# Tuning an antibody against ribosomal protein uS17

The target was small ribosomal subunit protein uS17 from Leptonema illini: MKERNKNLRIVQGRVVSDAMDKTRVILLETFYTHPKFRKIVKVSRRLKIHDERNESKKDDIVQAVETRPLSRQKRHRLFKIIQRGQI

The binder began as an antibody Fv, with a heavy chain (HC) and a light chain (LC): VH: DVQLQESGPSLVKPSQTLSLTCSVTGDSIRSGYLSWIRKFPGNRLEYMGYVSYSGYTGYNPSLKSRISITRDTSKNQYYLDLNSVTTEDTATYYCANHGGKYWGQGTLVTVSA VL: DIVLTQSPATLSVTPGNSVSLSCRASQSVGQFLHWYQQKSHESPRLLIKYALLRASGIPSRFRGRGRGTRFRLSINSVETEDFGMYFCQQSGYDLHTFGGGTKLEIK

Predicted structure:
Amino acid sequence: MKERNKNLRIVQGRVVSDAMDKTRVILLETFYTHPKFRKIVKVSRRLKIHDERNESKKDDIVQAVETRPLSRQKRHRLFKIIQRGQI
Amino acid sequence: DVQLQESGPSLVKPSQTLSLTCSVTGDSIRSGYLSWIRKFPGNRLEYMGYVSYSGYTGYNPSLKSRISITRDTSKNQYYLDLNSVTTEDTATYYCANHGGKYWGQGTLVTVSA
Amino acid sequence: DIVLTQSPATLSVTPGNSVSLSCRASQSVGQFLHWYQQKSHESPRLLIKYALLRASGIPSRFRGRGRGTRFRLSINSVETEDFGMYFCQQSGYDLHTFGGGTKLEIK
């Protein structure tokens, strides 16, 4: 074999927009424990990813990996679709 | 619910290829990706690799020259081939979905002359 | 590769008491750290996902915390069914890794 597996760092989120060609917007979630109320709080942010084959659709849960910048806002590409949002 | 089940021989001779099948039943697989994990005597777990929905594979570097993970989406089956086995490959082999919610029951494979 | 170091290797506890298990990652895995229980002759059972969230059907006595490189699993008021092996696993990189495990046994 000429090439070894790369150990790619993953980001994960739900696709919230599939309206653009080869581009998806995913919602990333992180969690922390609220210091006062002692319960888990979800914080969300958006990330644009490249989806060369338009494989992912709205509501899919996906993973993305870093890639060379494709635009000012697009520095990740689709890696895996973990779960389909529509059957 | 999704159900996973490993199948294959329980005894393999050294230098041969270990071949296992993971059959997926219950709900339809939404992503089609699956991981293989093994547990050695002494309770050590090793992630062997996966095949993703998009067809990518990722293999543990320690196994990369010997391992192949494939799938047949029409049968909802996933396959593990591990070449050139030794007694050190004796372990219980599991298939699991990517999220780790669903695991097969595991199958013990003994590598012995 | 990302090495996960679990401590202690063995933890003896009287049922009813509480325990805390540690998992340390050699590099940041963010919140992509998961906890599994494995009893003898059973498959691993997912307890905590993404460091903090209990998996479906997991009793509230199991609680996870941590981010980055240091993680803990707490079990309040240990029950007899809780004895067994506990593993952490990271999915913050393409190739997942497991910790060496902590054996929870009756004191």

Residues are numbered sequentially along each chain, and those without an HC or LC tag belong to the target. Nothing was measured in a lab, so every structure and outcome here is a computed prediction.

The site combined strand residues Q12, T30 to T33, I40, Q63 and F79 to Q83 with loop residues N5, N7 to I10 and R84. The light chain lay against N7 to I10, Q12, F31, Y32 and I40, and reached F79 and K80. The heavy chain mainly met Q63, K80, I82 and R84. Each step mutated the working design, the best so far, and was compared with it.

## 1. LC Y93I

What LC Y93I did, basically, was cut predicted binding sharply. The tyrosine, in CDR-L3, had packed against N7, L8 and R9, and the mutant could not be placed reliably on the target. A short, branched isoleucine probably could not cover that loop as a broad ring did. The starting sequence remained the working design.

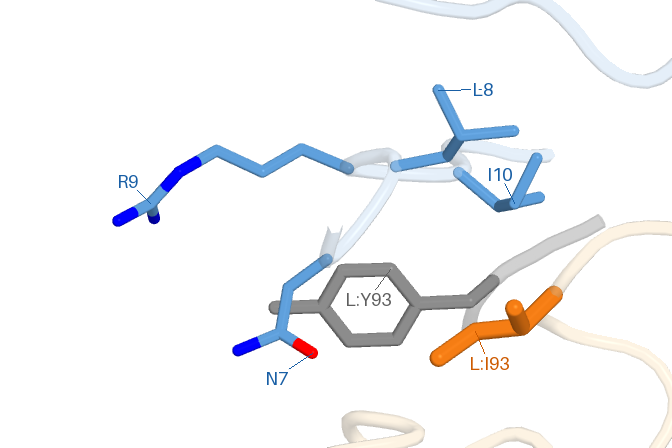
LC Y93I beside N7, L8, R9 and I10, with the old side chain in gray, the new one in orange and target residues in blue. In every panel, a dashed line is a polar contact in that particular model; the text follows the consensus of the predictions, so the two can differ.

## 2. LC L52I

With LC L52I, the target was predicted to be held about as tightly as before. The CDR-L2 leucine had rested on F31 and Y32, and isoleucine kept that packing while also reaching I40. Their similar size and greasiness likely made them interchangeable. With no clear gain, leucine stayed.

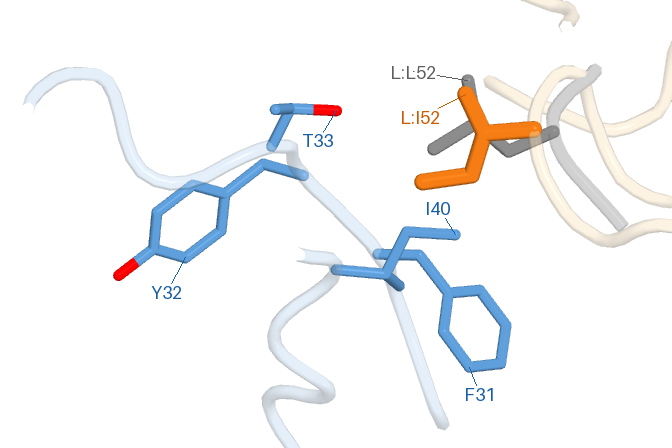
LC L52I with F31, Y32, T33 and I40.

## 3. LC Q31H

Under LC Q31H, the modelled interface became far weaker. The CDR-L1 glutamine had packed on F31 and hydrogen-bonded to its backbone, whereas histidine gave no dependable complex. Its rigid ring may have been unable to put a donor where the flexible amide had been. The mutation was dropped.

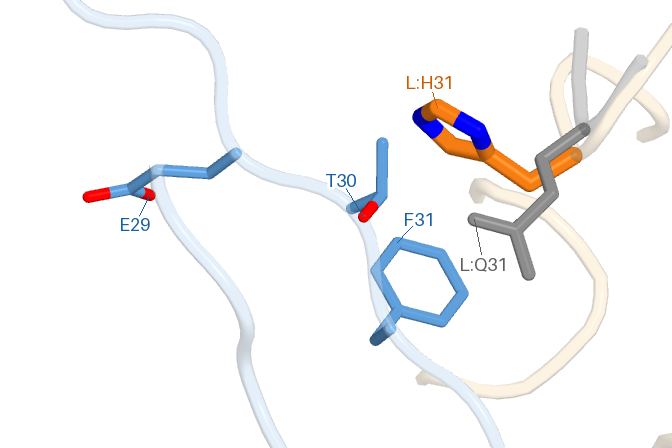
LC Q31H with E29, T30 and F31.

## 4. HC Y53E and LC L53K

The predicted effect of HC Y53E with LC L53K was strongly unfavorable. HC Y53, in CDR-H2, had only grazed R84, while LC L53, in CDR-L2, had packed against F31 and I40. The mutant's placement was uncertain. Putting a charge on that hydrophobic patch was a plausible cause, but the mutations came together and could not be judged separately. Neither was kept.

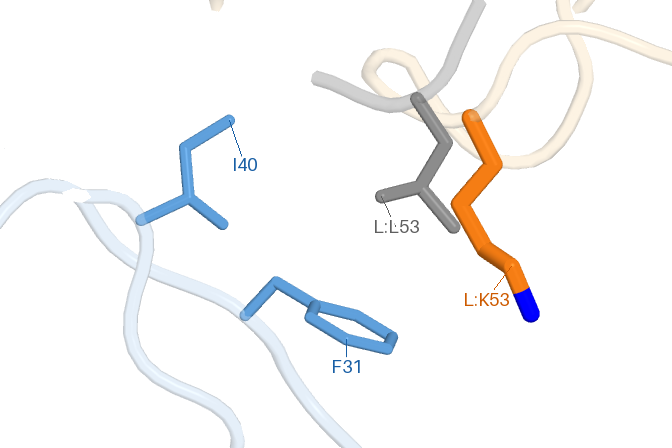
LC L53K with F31 and I40.

## 5. LC S91N and LC G92A

Together, LC S91N and LC G92A greatly reduced predicted binding. In CDR-L3, the serine had brushed I10, and the glycine had formed a backbone-to-backbone hydrogen bond with it. No convincing complex emerged. Either larger side chain could have crowded this close approach or bent the loop, and both were discarded.

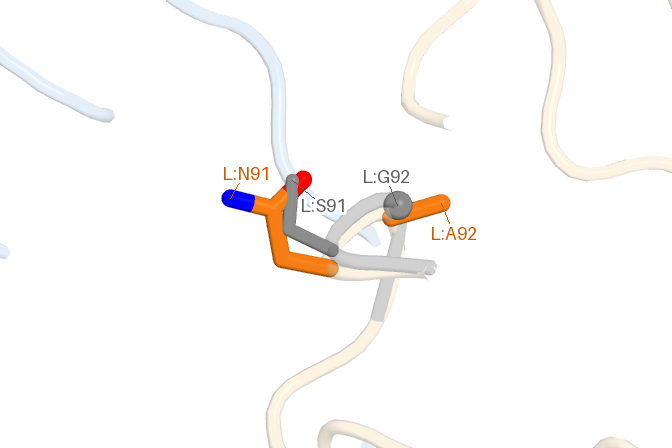
LC G92A and LC S91N, with the variant overlaid on the earlier design's pose and no target residue near enough to draw.

## 6. LC Q31N

Had LC Q31N been adopted, the expected hold on the target would have been much weaker. Asparagine preserved the amide that had bonded to the F31 backbone, but on an arm one carbon shorter, and the binder found no reliable position. Alongside step 3, this suggested that reach mattered as well as polarity. Glutamine stayed.

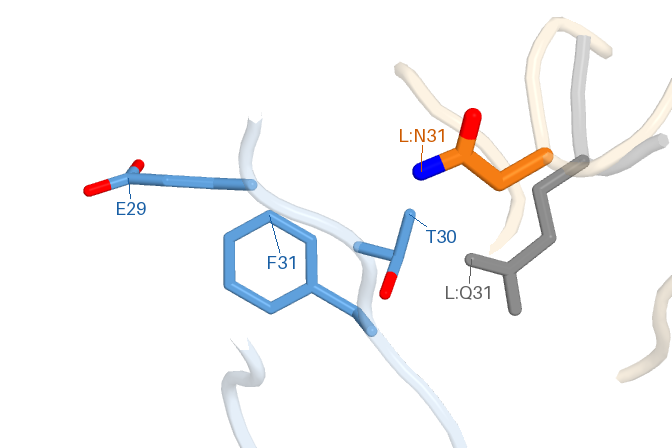
LC Q31N with E29, T30 and F31.

## 7. LC Y93H

Under LC Y93H, the predicted interface weakened drastically. Histidine offered a smaller, more polar ring where tyrosine had covered N7, L8 and R9, and the model could not settle on a complex. With isoleucine also faring badly, neither a ring nor hydrophobicity alone seemed sufficient. Tyrosine was retained.

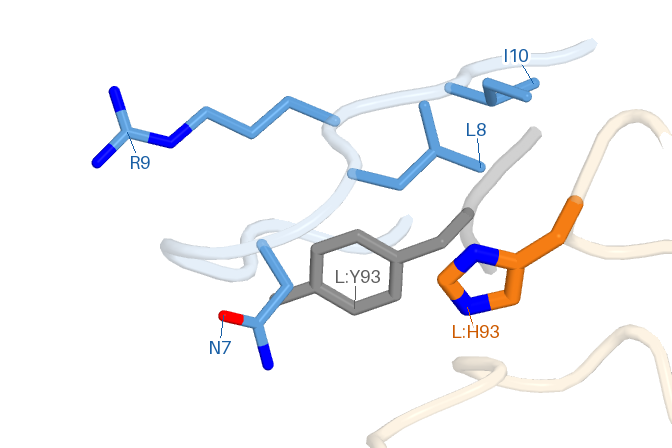
LC Y93H with N7, L8, R9 and I10.

## 8. HC Y59I

HC Y59I had essentially no computed effect on binding. Neither tyrosine nor isoleucine made a lasting target contact from this CDR-H2 position, so there was presumably little to gain or lose. The working design did not change.

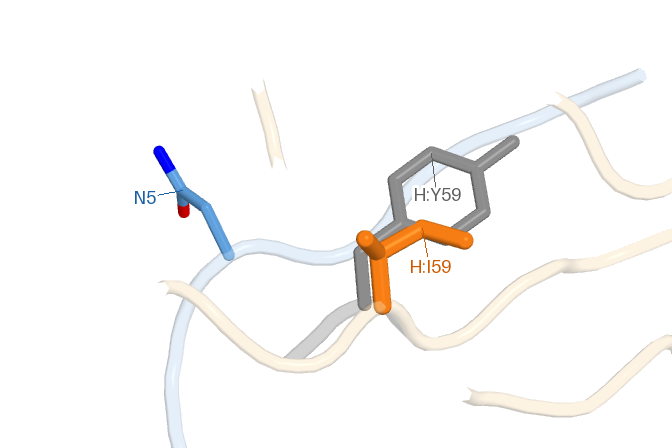
HC Y59I with N5.

## 9. LC L52E

What LC L52E did was lower predicted binding steeply. Leucine had packed on F31 and Y32, and the glutamate version had no trustworthy placement. A carboxylate pays heavily to shed its water, and these aromatic side chains probably offered little in return. It was set aside.

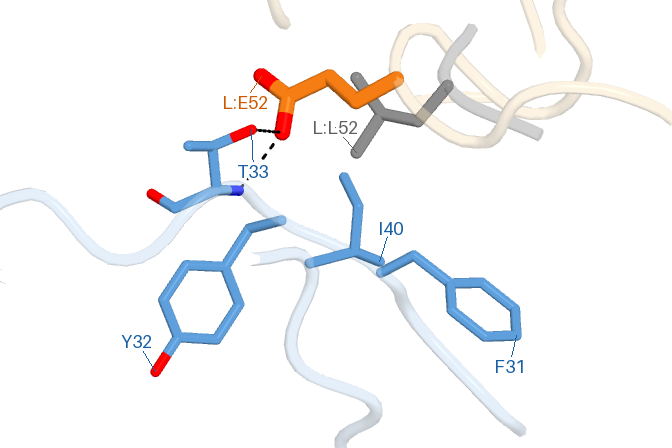
LC L52E with F31, Y32, T33 and I40.

## 10. LC Y50G

With LC Y50G, the target was expected to be held far more weakly. The CDR-L2 tyrosine had hydrogen-bonded to Q12, and the mutant's binding geometry was left unresolved. Glycine removed the whole side chain and may also have loosened the loop, so the hydrogen bond need not have been the only loss. Tyrosine stayed.

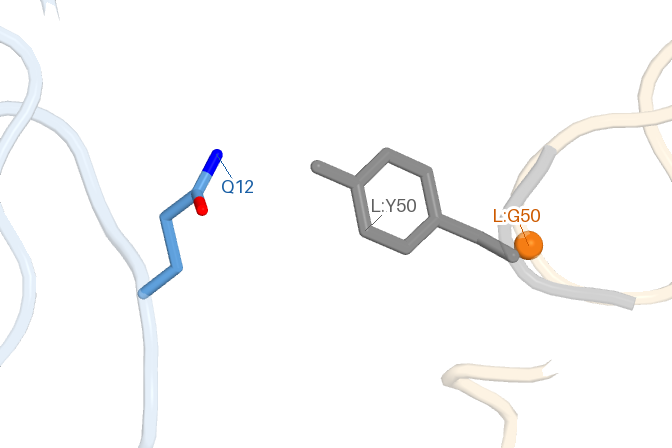
LC Y50G with Q12.

## 11. HC S31Q and LC D94P

Under HC S31Q and LC D94P, the computed interface became much weaker. HC S31, in CDR-H1, had only skimmed I82 and Q83. LC D94, in CDR-L3, had made a backbone hydrogen bond with L8, packed on F79 and formed a salt bridge with K80. The mutant gave no credible complex. Proline lacks both the charge and a backbone NH, making it the likelier culprit, though it was not tested alone. Both mutations were dropped.

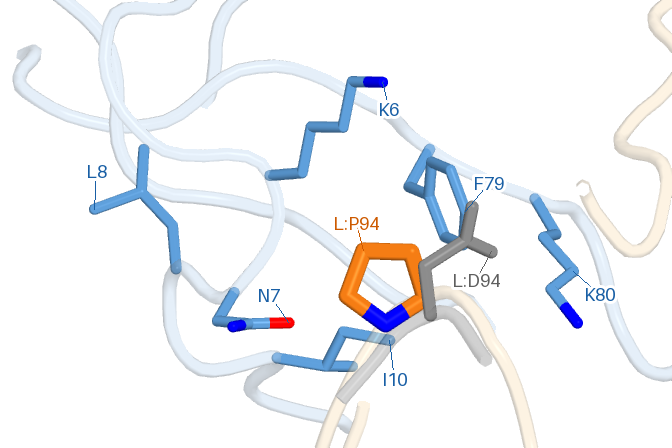
LC D94P with K6, N7, L8, I10, F79 and K80.

## 12. LC L53G

The predicted effect of LC L53G was heavily unfavorable. Glycine left no side chain to fill leucine's place against F31 and I40, and the binder could not be positioned with confidence. This single mutation supported the idea that the patch needed hydrophobic cover, as step 4 had suggested. Leucine was kept.

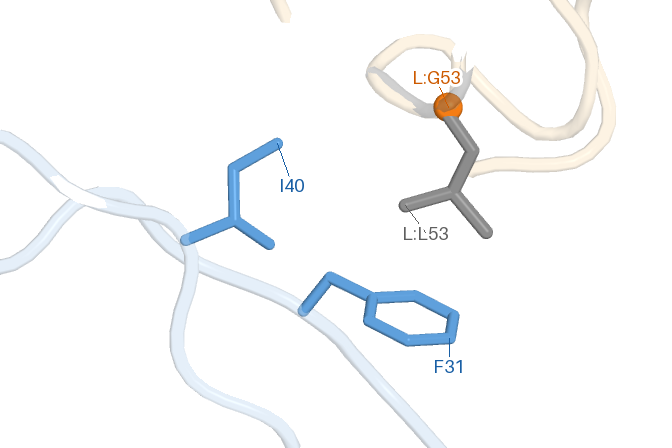
LC L53G with F31 and I40, the variant overlaid on the earlier design's pose.

## 13. HC S52Y and LC D94Y

HC S52Y and LC D94Y together brought a large drop in predicted binding. The CDR-H2 serine had no persistent target contact, while the aspartate had engaged L8, F79 and K80. No reliable arrangement was found. As in step 11, the charge opposite K80 was gone, but either new ring could also have caused crowding. Neither was carried forward.

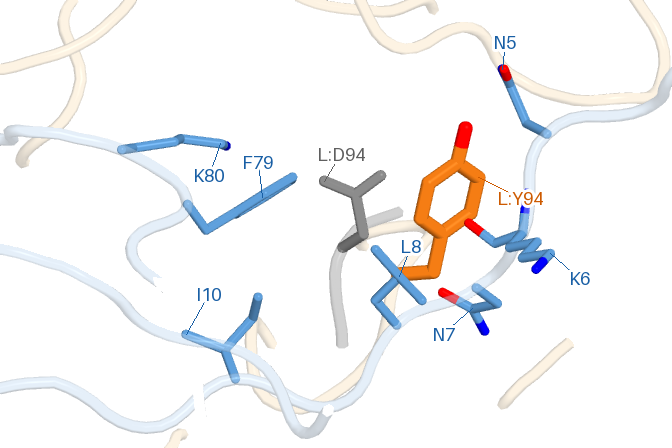
LC D94Y with N5, K6, N7, L8, I10, F79 and K80, the variant overlaid on the earlier design's pose.

## 14. LC L52F

Had LC L52F been adopted, the modelled grip would have been far looser. Phenylalanine might have stacked with F31 and Y32, where leucine had packed, yet it produced no dependable complex. With isoleucine tolerated and glutamate not, the position appeared to need a nonpolar side chain of about leucine's size and shape. Leucine remained.

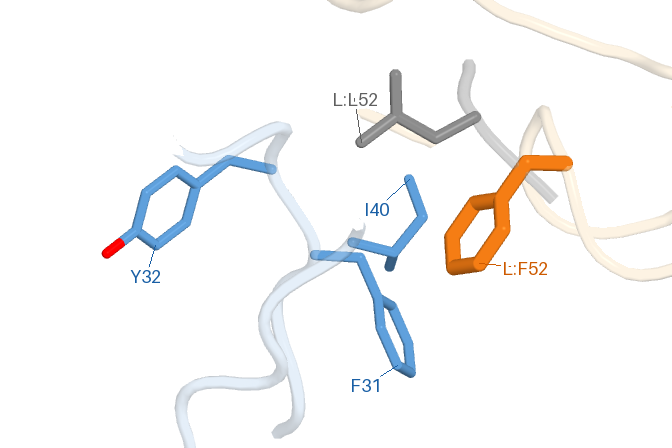
LC L52F with F31, Y32 and I40.

## 15. HC Y53T

Under HC Y53T, the predicted interface became stronger. Tyrosine had made only glancing contact with R84. Threonine packed on I81, hydrogen-bonded to the backbone of I81 and I82, and paired its own backbone with I81. Its small size probably let CDR-H2 approach the strand, with its hydroxyl well placed for the exposed backbone. This became the working design.

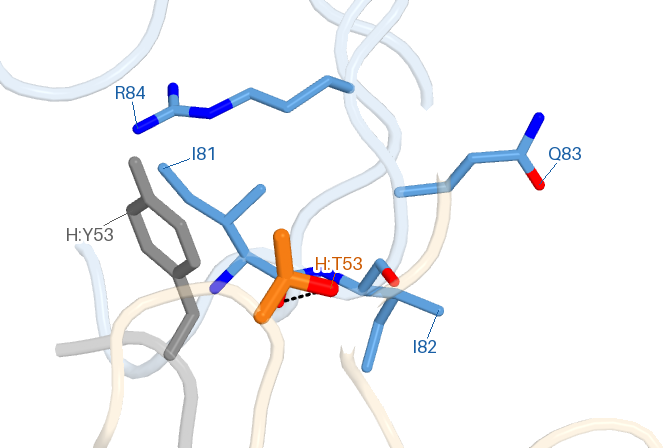
HC Y53T with I81, I82, Q83 and R84.

## 16. HC S31N and HC G32S

The computed effect of HC S31N with HC G32S was favorable. In the working design, HC S31 had hydrogen-bonded to the I82 backbone, and HC G32 had no consistent contact. The asparagine instead used its backbone to bond with Q83 and the R84 backbone, and packed on R84. The new serine lightly touched I82 and Q83.

Elsewhere, HC H98 regained a hydrogen bond to Q63 seen in the starting design, and LC S28 gained one to R9. CDR-H1 seemed to have settled into a better fit, though neither mutation could be credited alone. Both were carried forward.

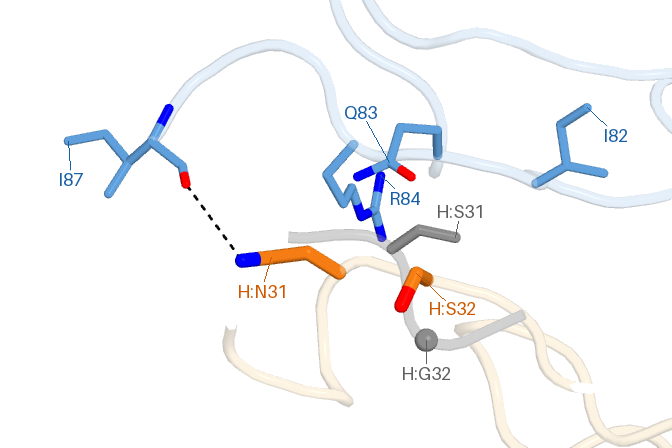
HC S31N and HC G32S with I82, Q83, R84 and I87.

## 17. HC Y33E

What HC Y33E did, basically, was boost predicted binding. The CDR-H1 tyrosine had packed on K80 and I82 and hydrogen-bonded to K80. Glutamate kept the packing, formed a salt bridge with K80 and added a backbone-to-backbone bond with I82. Its carbon stem apparently supplied enough surface while its charge better matched the lysine.

HC S32 also gained a hydrogen bond to Q83, and LC Y50 packed on F31, while the bonds from HC Y50 to K80 and LC S28 to R9 were lost. The mutation was kept.

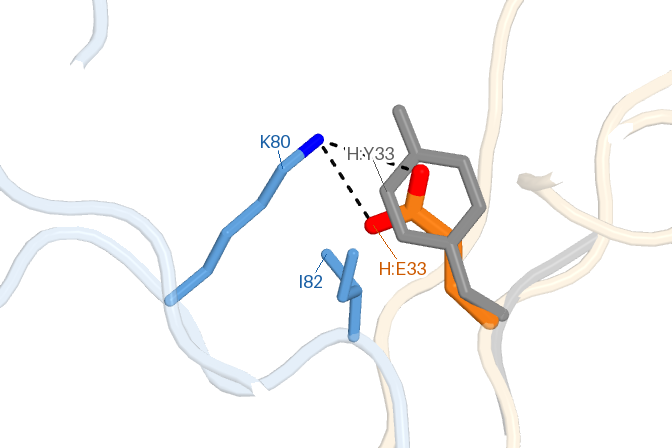
HC Y33E with K80 and I82.

## The final design

The best design carried HC S31N, G32S, Y33E and Y53T with the original light chain: VH: DVQLQESGPSLVKPSQTLSLTCSVTGDSIRNSELSWIRKFPGNRLEYMGYVSTSGYTGYNPSLKSRISITRDTSKNQYYLDLNSVTTEDTATYYCANHGGKYWGQGTLVTVSA VL: DIVLTQSPATLSVTPGNSVSLSCRASQSVGQFLHWYQQKSHESPRLLIKYALLRASGIPSRFRGRGRGTRFRLSINSVETEDFGMYFCQQSGYDLHTFGGGTKLEIK

Its interface was modelled with confidence, and its predicted binding was far better than at the start.

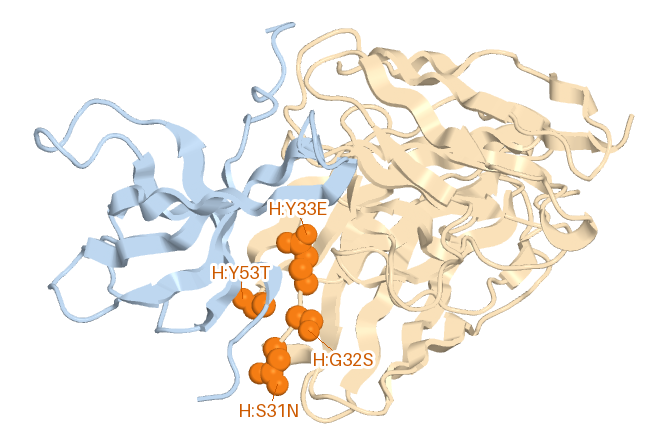
The final complex, with the target in pale blue, the binder in pale orange and side chains that differ from the start as orange spheres.

## What this target wants

On the light chain, the predictions favored medium-sized aliphatic side chains against F31, Y32 and I40: leucine or isoleucine at LC 52, and leucine at LC 53. They favored glutamine at LC 31 to reach the F31 backbone, and tyrosines at LC 50 for Q12 and LC 93 for N7 to R9. LC G92 and LC D94 also looked worth preserving for their backbone bonds and the aspartate's pairing with K80, though both were changed only alongside other residues.

On the heavy chain, the predictions favored polar residues that followed the backbone from I81 to R84: threonine at HC 53, and asparagine with serine at HC 31 and 32. Glutamate at HC 33 added negative charge beside K80.

The changes to avoid, by these predictions, were charge or an aromatic ring at LC 52, glycine at LC 50 or 53, and shorter stand-ins at LC 31 or 93.